This site on a helix-turn-helix transcriptional regulator from a Chloroflexota bacterium poses a problem of mixed chemistry. Aromatic and nonpolar side chains lie among charged ones, so a binder must cover the former while leaving the latter with partners or water. All structures and outcomes here are computed, and none comes from a laboratory measurement.

Target: MAGMSGRRRPLTARLEPHAVWERLNRLNMTQNELARLAGISSGYLSQLMTDRRRPGPETRRRLLEVLAAGFDDLFVLEAACEP

Starting minibinder: DELVERLAGMAEFSRNYYGHLSGRDLERRARRSARFLVRKYGPRLSAADRRRAERDLQAAMEAVVRDGTATLRLRVDGRVLERRVVADLRALRQ

Each step changes the binder and is compared with the running best, initially the starting design. Residues belong to the binder unless marked as the target's.

## Step 1

Q: What happens with S33F and L37V, both in helix 2?

A: Predicted affinity is far lower. S33 hydrogen-bonds to target E16, and L37 rests against target E16 and H18. The variant cannot be placed reliably, and neither change can be singled out.

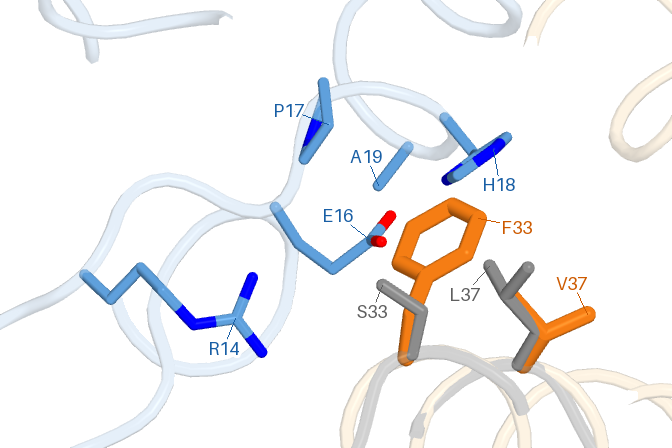
S33F and L37V near target E16 and H18, with the variant overlaid on the earlier pose (old side chains gray, new orange, target blue). In every panel, a dashed line is a polar contact in that particular model; the text follows the consensus of the predictions, so the two can differ.

## Step 2

Q: How do Y18W in helix 1 and R29A in helix 2 fare?

A: The pair is predicted to be harmful. Tryptophan keeps Y18's contact with target H18 but loses its hydrogen bond to target R14 and its packing against target P17. Alanine gives up R29's salt bridge to target D51. Either loss could matter.

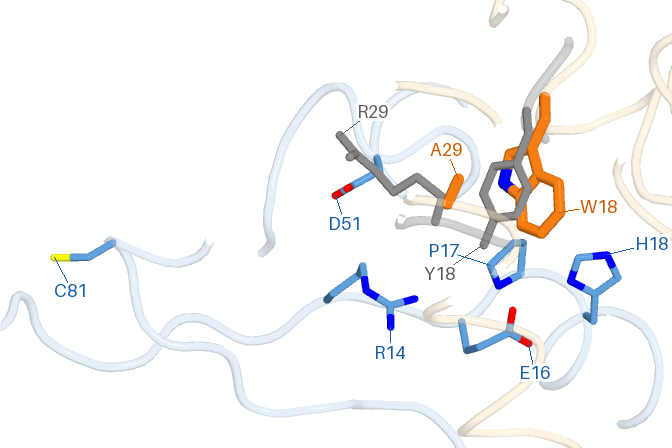
Y18W and R29A with target R14, P17, H18 and D51.

## Step 3

Q: What about S14N in helix 1 with M61T in helix 3?

A: Predicted affinity drops sharply. Both original residues meet target H18, S14 through a hydrogen bond and M61 through packing. No dependable pose emerges to show which change is responsible.

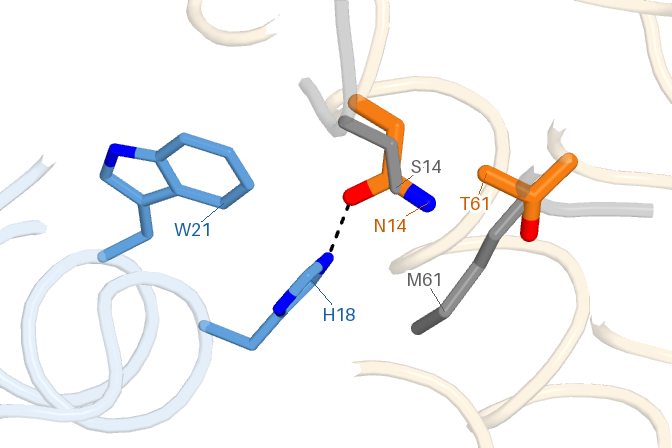
S14N and M61T beside target H18 and W21.

## Step 4

Q: What does Y18F alone do?

A: It is predicted to be harmful. The ring still meets target H18, but leaves target P17 and, lacking a hydroxyl, cannot hydrogen-bond to target R14. Tryptophan lost the same contacts, suggesting that tyrosine fits this polar edge better.

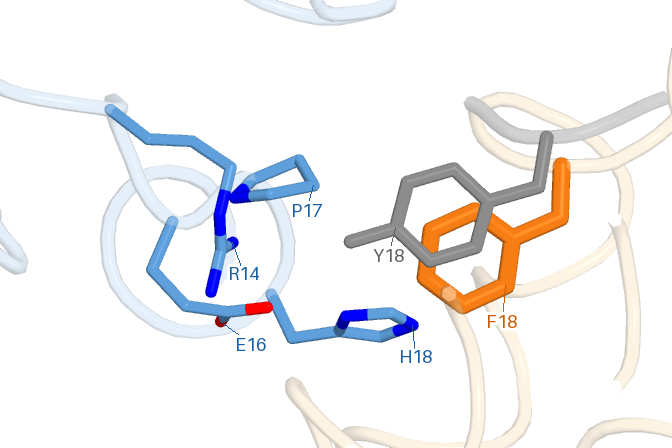
Y18F near target R14, P17 and H18.

## Step 5

Q: And the same substitution next door, Y17F?

A: Predicted affinity is far higher, and this becomes the running best. Phenylalanine keeps tyrosine's packing against target P17, H18 and M49 and adds target W21. This largely nonpolar patch probably favors a ring with no hydroxyl to strip of water.

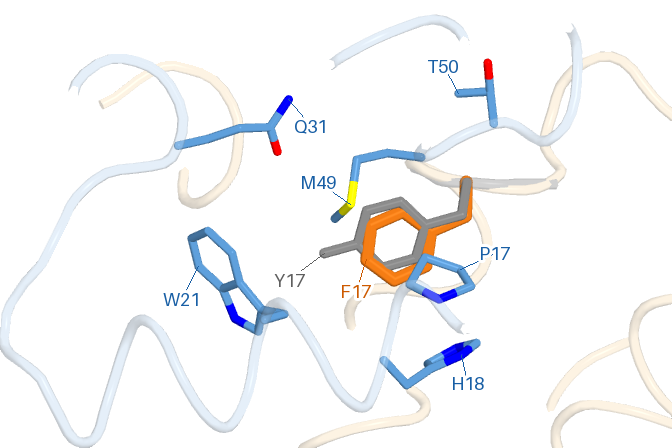
Y17F among target P17, H18, W21 and M49.

## Step 6

Q: How does M61E affect helix 3's part in the interface?

A: The change is predicted to be very harmful. Methionine lies against target H18, whereas glutamate only grazes it. A charged group seems a poor substitute for that flexible, nonpolar cover.

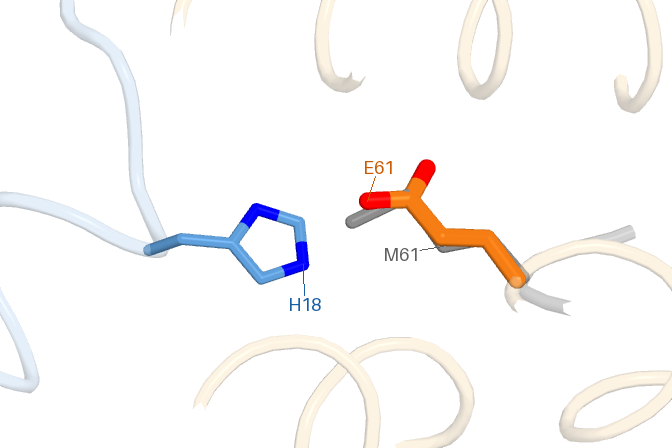
M61E beside target H18.

## Step 7

Q: What happens with M61T on its own?

A: Predicted affinity is much lower. Threonine makes no lasting contact with the target, although S33 gains a hydrogen bond to target H18. Together with step 6, this suggests that position 61 needs both reach and nonpolar character.

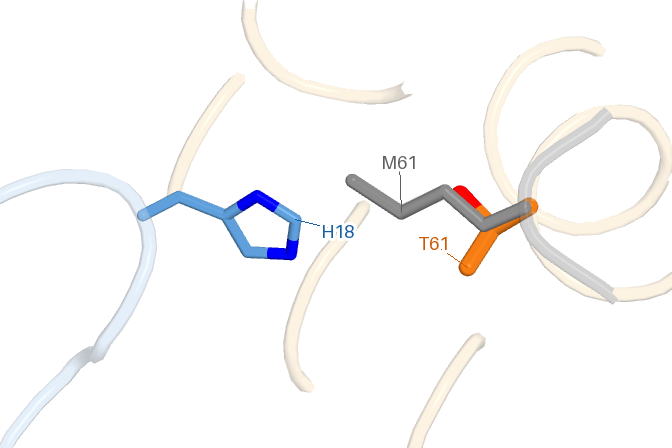
M61T beside target H18.

## Step 8

Q: What follows from F17R together with the loop change A91Y?

A: This combination is predicted to be very harmful. F17 sits in its nonpolar patch and A91 touches target W21, but the variant has no trustworthy pose. Burying arginine's charge could be costly, though the bulkier Y91 may also contribute.

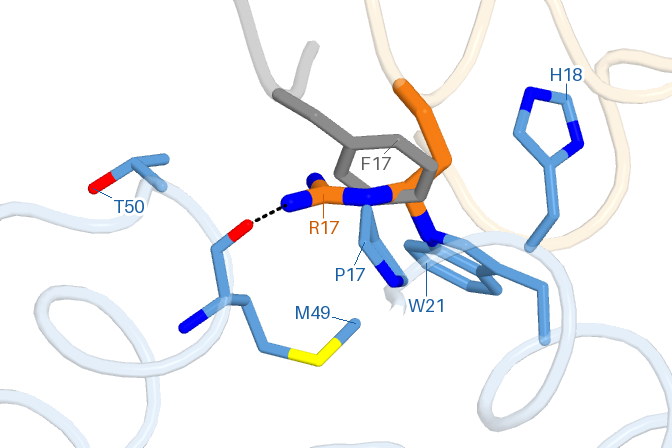
F17R with target P17, H18, W21 and M49.

## Step 9

Q: What if F17Y is paired with E62R in helix 3?

A: Predicted affinity falls a long way. Tyrosine loses the ring's contact with target W21, while position 62 makes no persistent target contact before or after. Undoing step 5 is probably enough to explain the result.

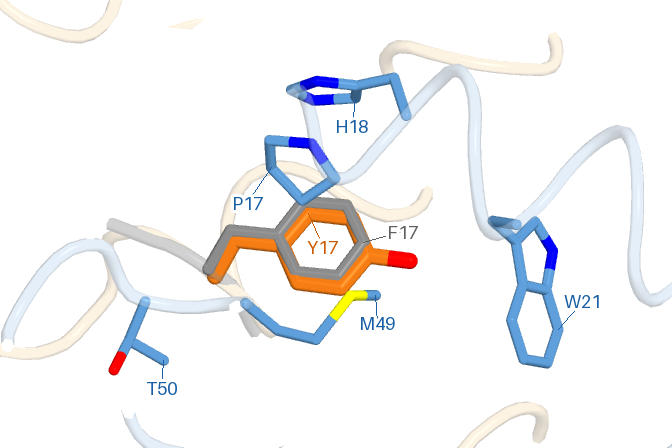
F17Y among target P17, H18, W21 and M49.

## Step 10

Q: What is the effect of S14Y?

A: It is predicted to be very harmful. Packing against target H18 replaces serine's hydrogen bond to it. Y18 also loses target H18, and S33 its hydrogen bond to target E16, so the large ring appears to disturb its neighbors.

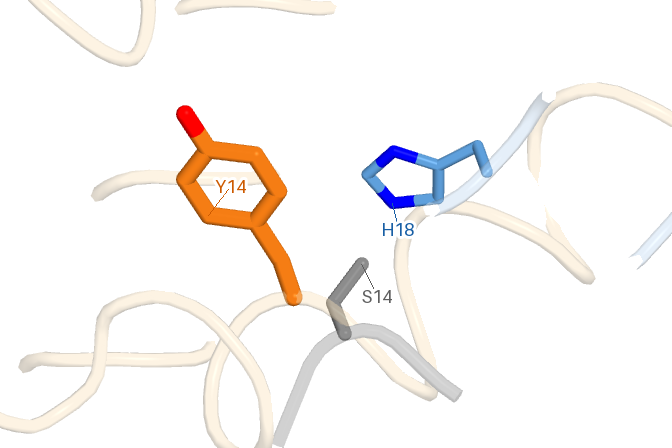
S14Y beside target H18.

## Step 11

Q: How does F36Y in helix 2 fare?

A: Much lower affinity is predicted. F36 lies against target E16, A19, D73 and V76. Tyrosine keeps E16 and A19 but trades the remaining packing for a hydrogen bond to the backbone of target D73, apparently a poor exchange.

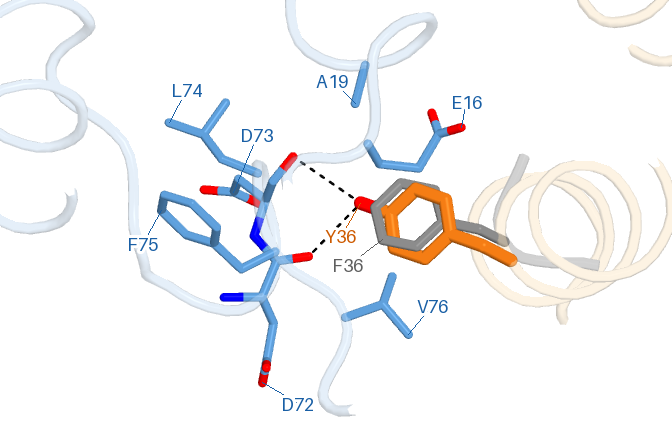
F36Y with target E16, A19, D73 and V76.

## Step 12

Q: What about S14P with Q94H at the binder's C-terminus?

A: Together they are predicted to be very harmful. Proline touches target H18 without serine's hydrogen bond and may strain helix 1. Histidine loses Q94's faint contact with target T30 and N32. S14P is the likelier cause, but is not tested alone.

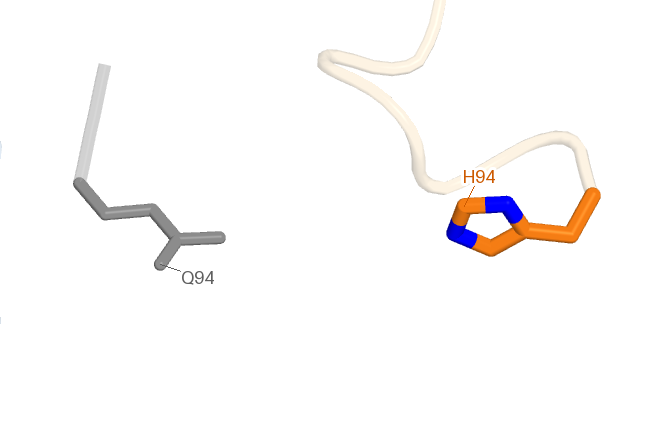
Q94H, with the old binder overlaid on the new pose and no target residue near enough to draw.

## Step 13

Q: What do H20K's neighbor in chemistry, H20R, in a loop, and K40F in helix 2 do?

A: Predicted affinity is far lower, and the pose becomes uncertain. H20 hydrogen-bonds to the backbone of target T50 and touches target T50 and R52, while K40 forms a salt bridge with target D73. Phenylalanine cannot supply that charge, but the two effects are not separated.

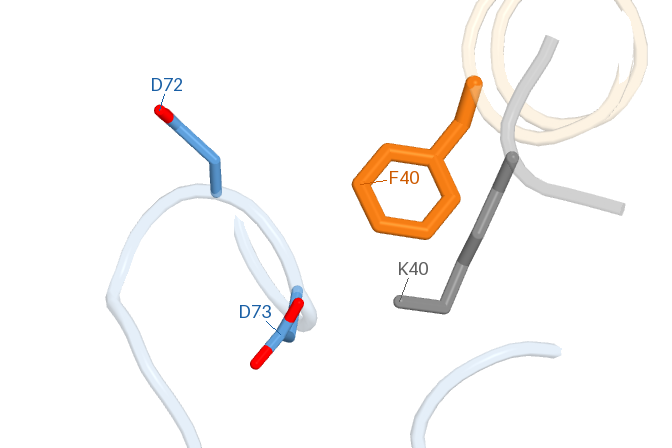
K40F near target D72 and D73.

## Step 14

Q: How do H20K and L37V fare together?

A: They are predicted to be helpful, and both enter the running best. Lysine gives up H20's contacts with target T50 and R52, and valine only brushes target H18, where leucine packed. Elsewhere, R32 takes over R29's salt bridge to target D51, R29 hydrogen-bonds to the backbone of target T50, and N16 meets target W21 as A91 leaves it. This rearrangement may explain the gain, which cannot be assigned to either change.

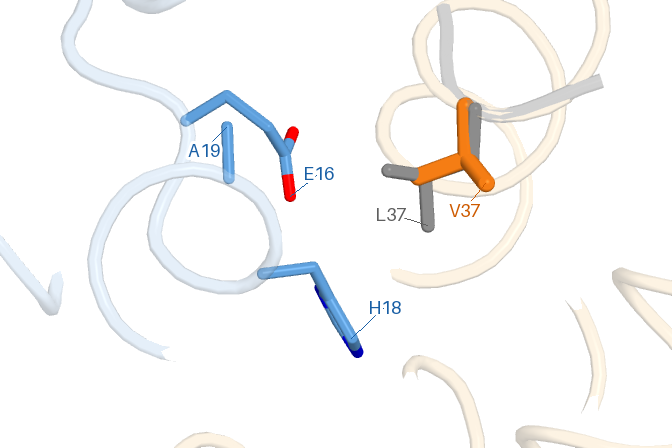
L37V near target E16, H18 and A19.

## Step 15

Q: What does F17Y do in this background?

A: It is predicted to be very harmful. Tyrosine keeps the packing against target P17, W21 and M49, loses target H18, and hydrogen-bonds to target W21 and the backbone of target P17. Even with partners, the hydroxyl apparently does not repay the cost of burial.

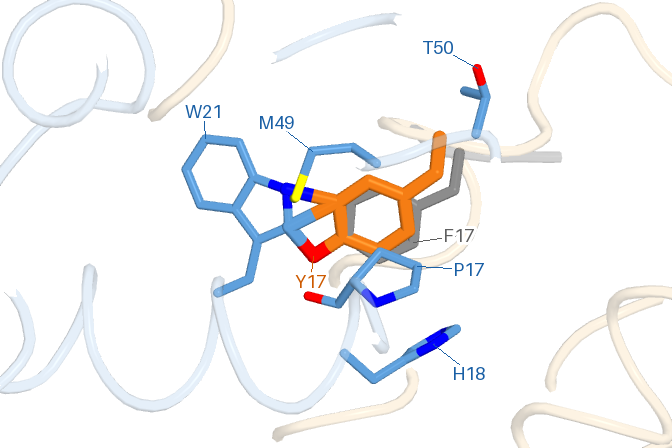
F17Y among target P17, H18, W21 and M49.

## Step 16

Q: What comes of R6M in helix 1 with the loop change R93V?

A: Predicted affinity is lower. Methionine removes R6's salt bridge to target E22, along with its like-charge approach to target R26. Position 93 merely shifts from grazing target T30 to grazing target Q31 and S46. F17 also loses target W21. The missing salt bridge is a plausible but unproven cause.

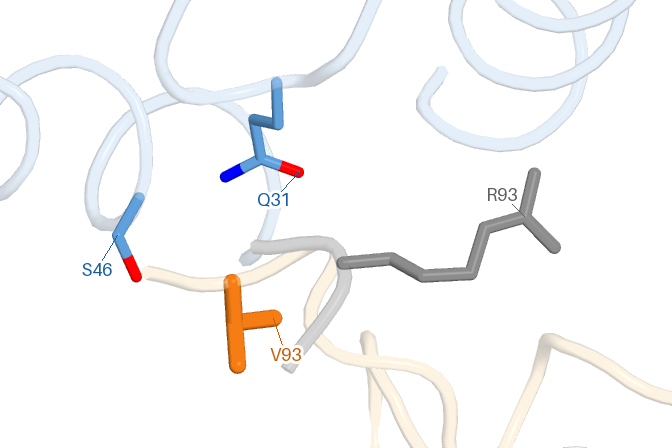
R93V near target Q31 and S46, with the old binder overlaid on the new pose.

## Step 17

Q: What does K40Y alone do?

A: The change is predicted to be very harmful. K40 lies along target D72 and D73 and forms a salt bridge with the latter, while the tyrosine variant has no reliable pose. As step 13 also suggests, this acidic spot probably prefers a positive charge to a ring.

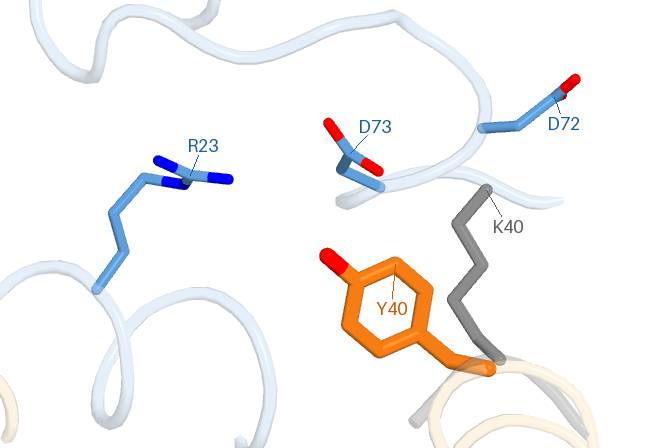
K40Y near target R23, D72 and D73, with the variant overlaid on the earlier pose.

## What this target wants

The overall best comes from step 14 and carries Y17F, H20K and L37V. Its interface is modelled with confidence, and its predicted affinity is far higher than the starting design's.

Final design: DELVERLAGMAEFSRNFYGKLSGRDLERRARRSARFVVRKYGPRLSAADRRRAERDLQAAMEAVVRDGTATLRLRVDGRVLERRVVADLRALRQ

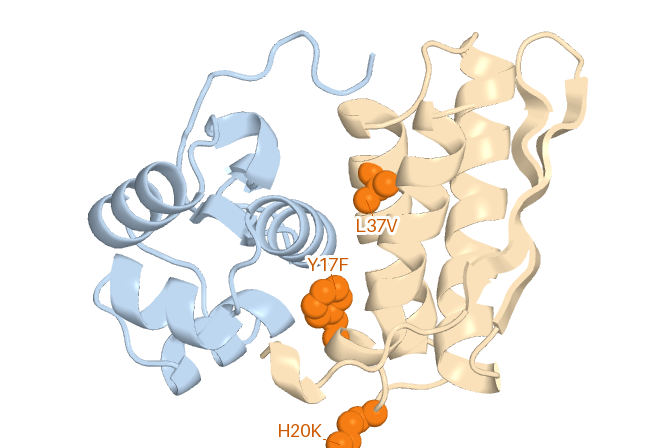
The final complex, with the target pale blue, the binder pale orange and the changed side chains as orange spheres.

The predictions favor a nonpolar ring, phenylalanine, at position 17, against target P17, H18, W21 and M49. Around target H18 they favor a small hydrogen-bonding serine at 14, a long nonpolar methionine at 61 and tyrosine at 18. Phenylalanine suits position 36, beside target E16 and V76.

At the acidic edges they favor lysine at 40 for target D73 and, less certainly, arginine at 6 for target E22. K20 and V37 are supported only as a pair.

The changes to avoid, by these predictions, are a hydroxyl on ring 17 or 36, a large ring at 14, a short or acidic residue at 61, and an aromatic in place of K40. An added hydrogen bond does not by itself raise predicted affinity.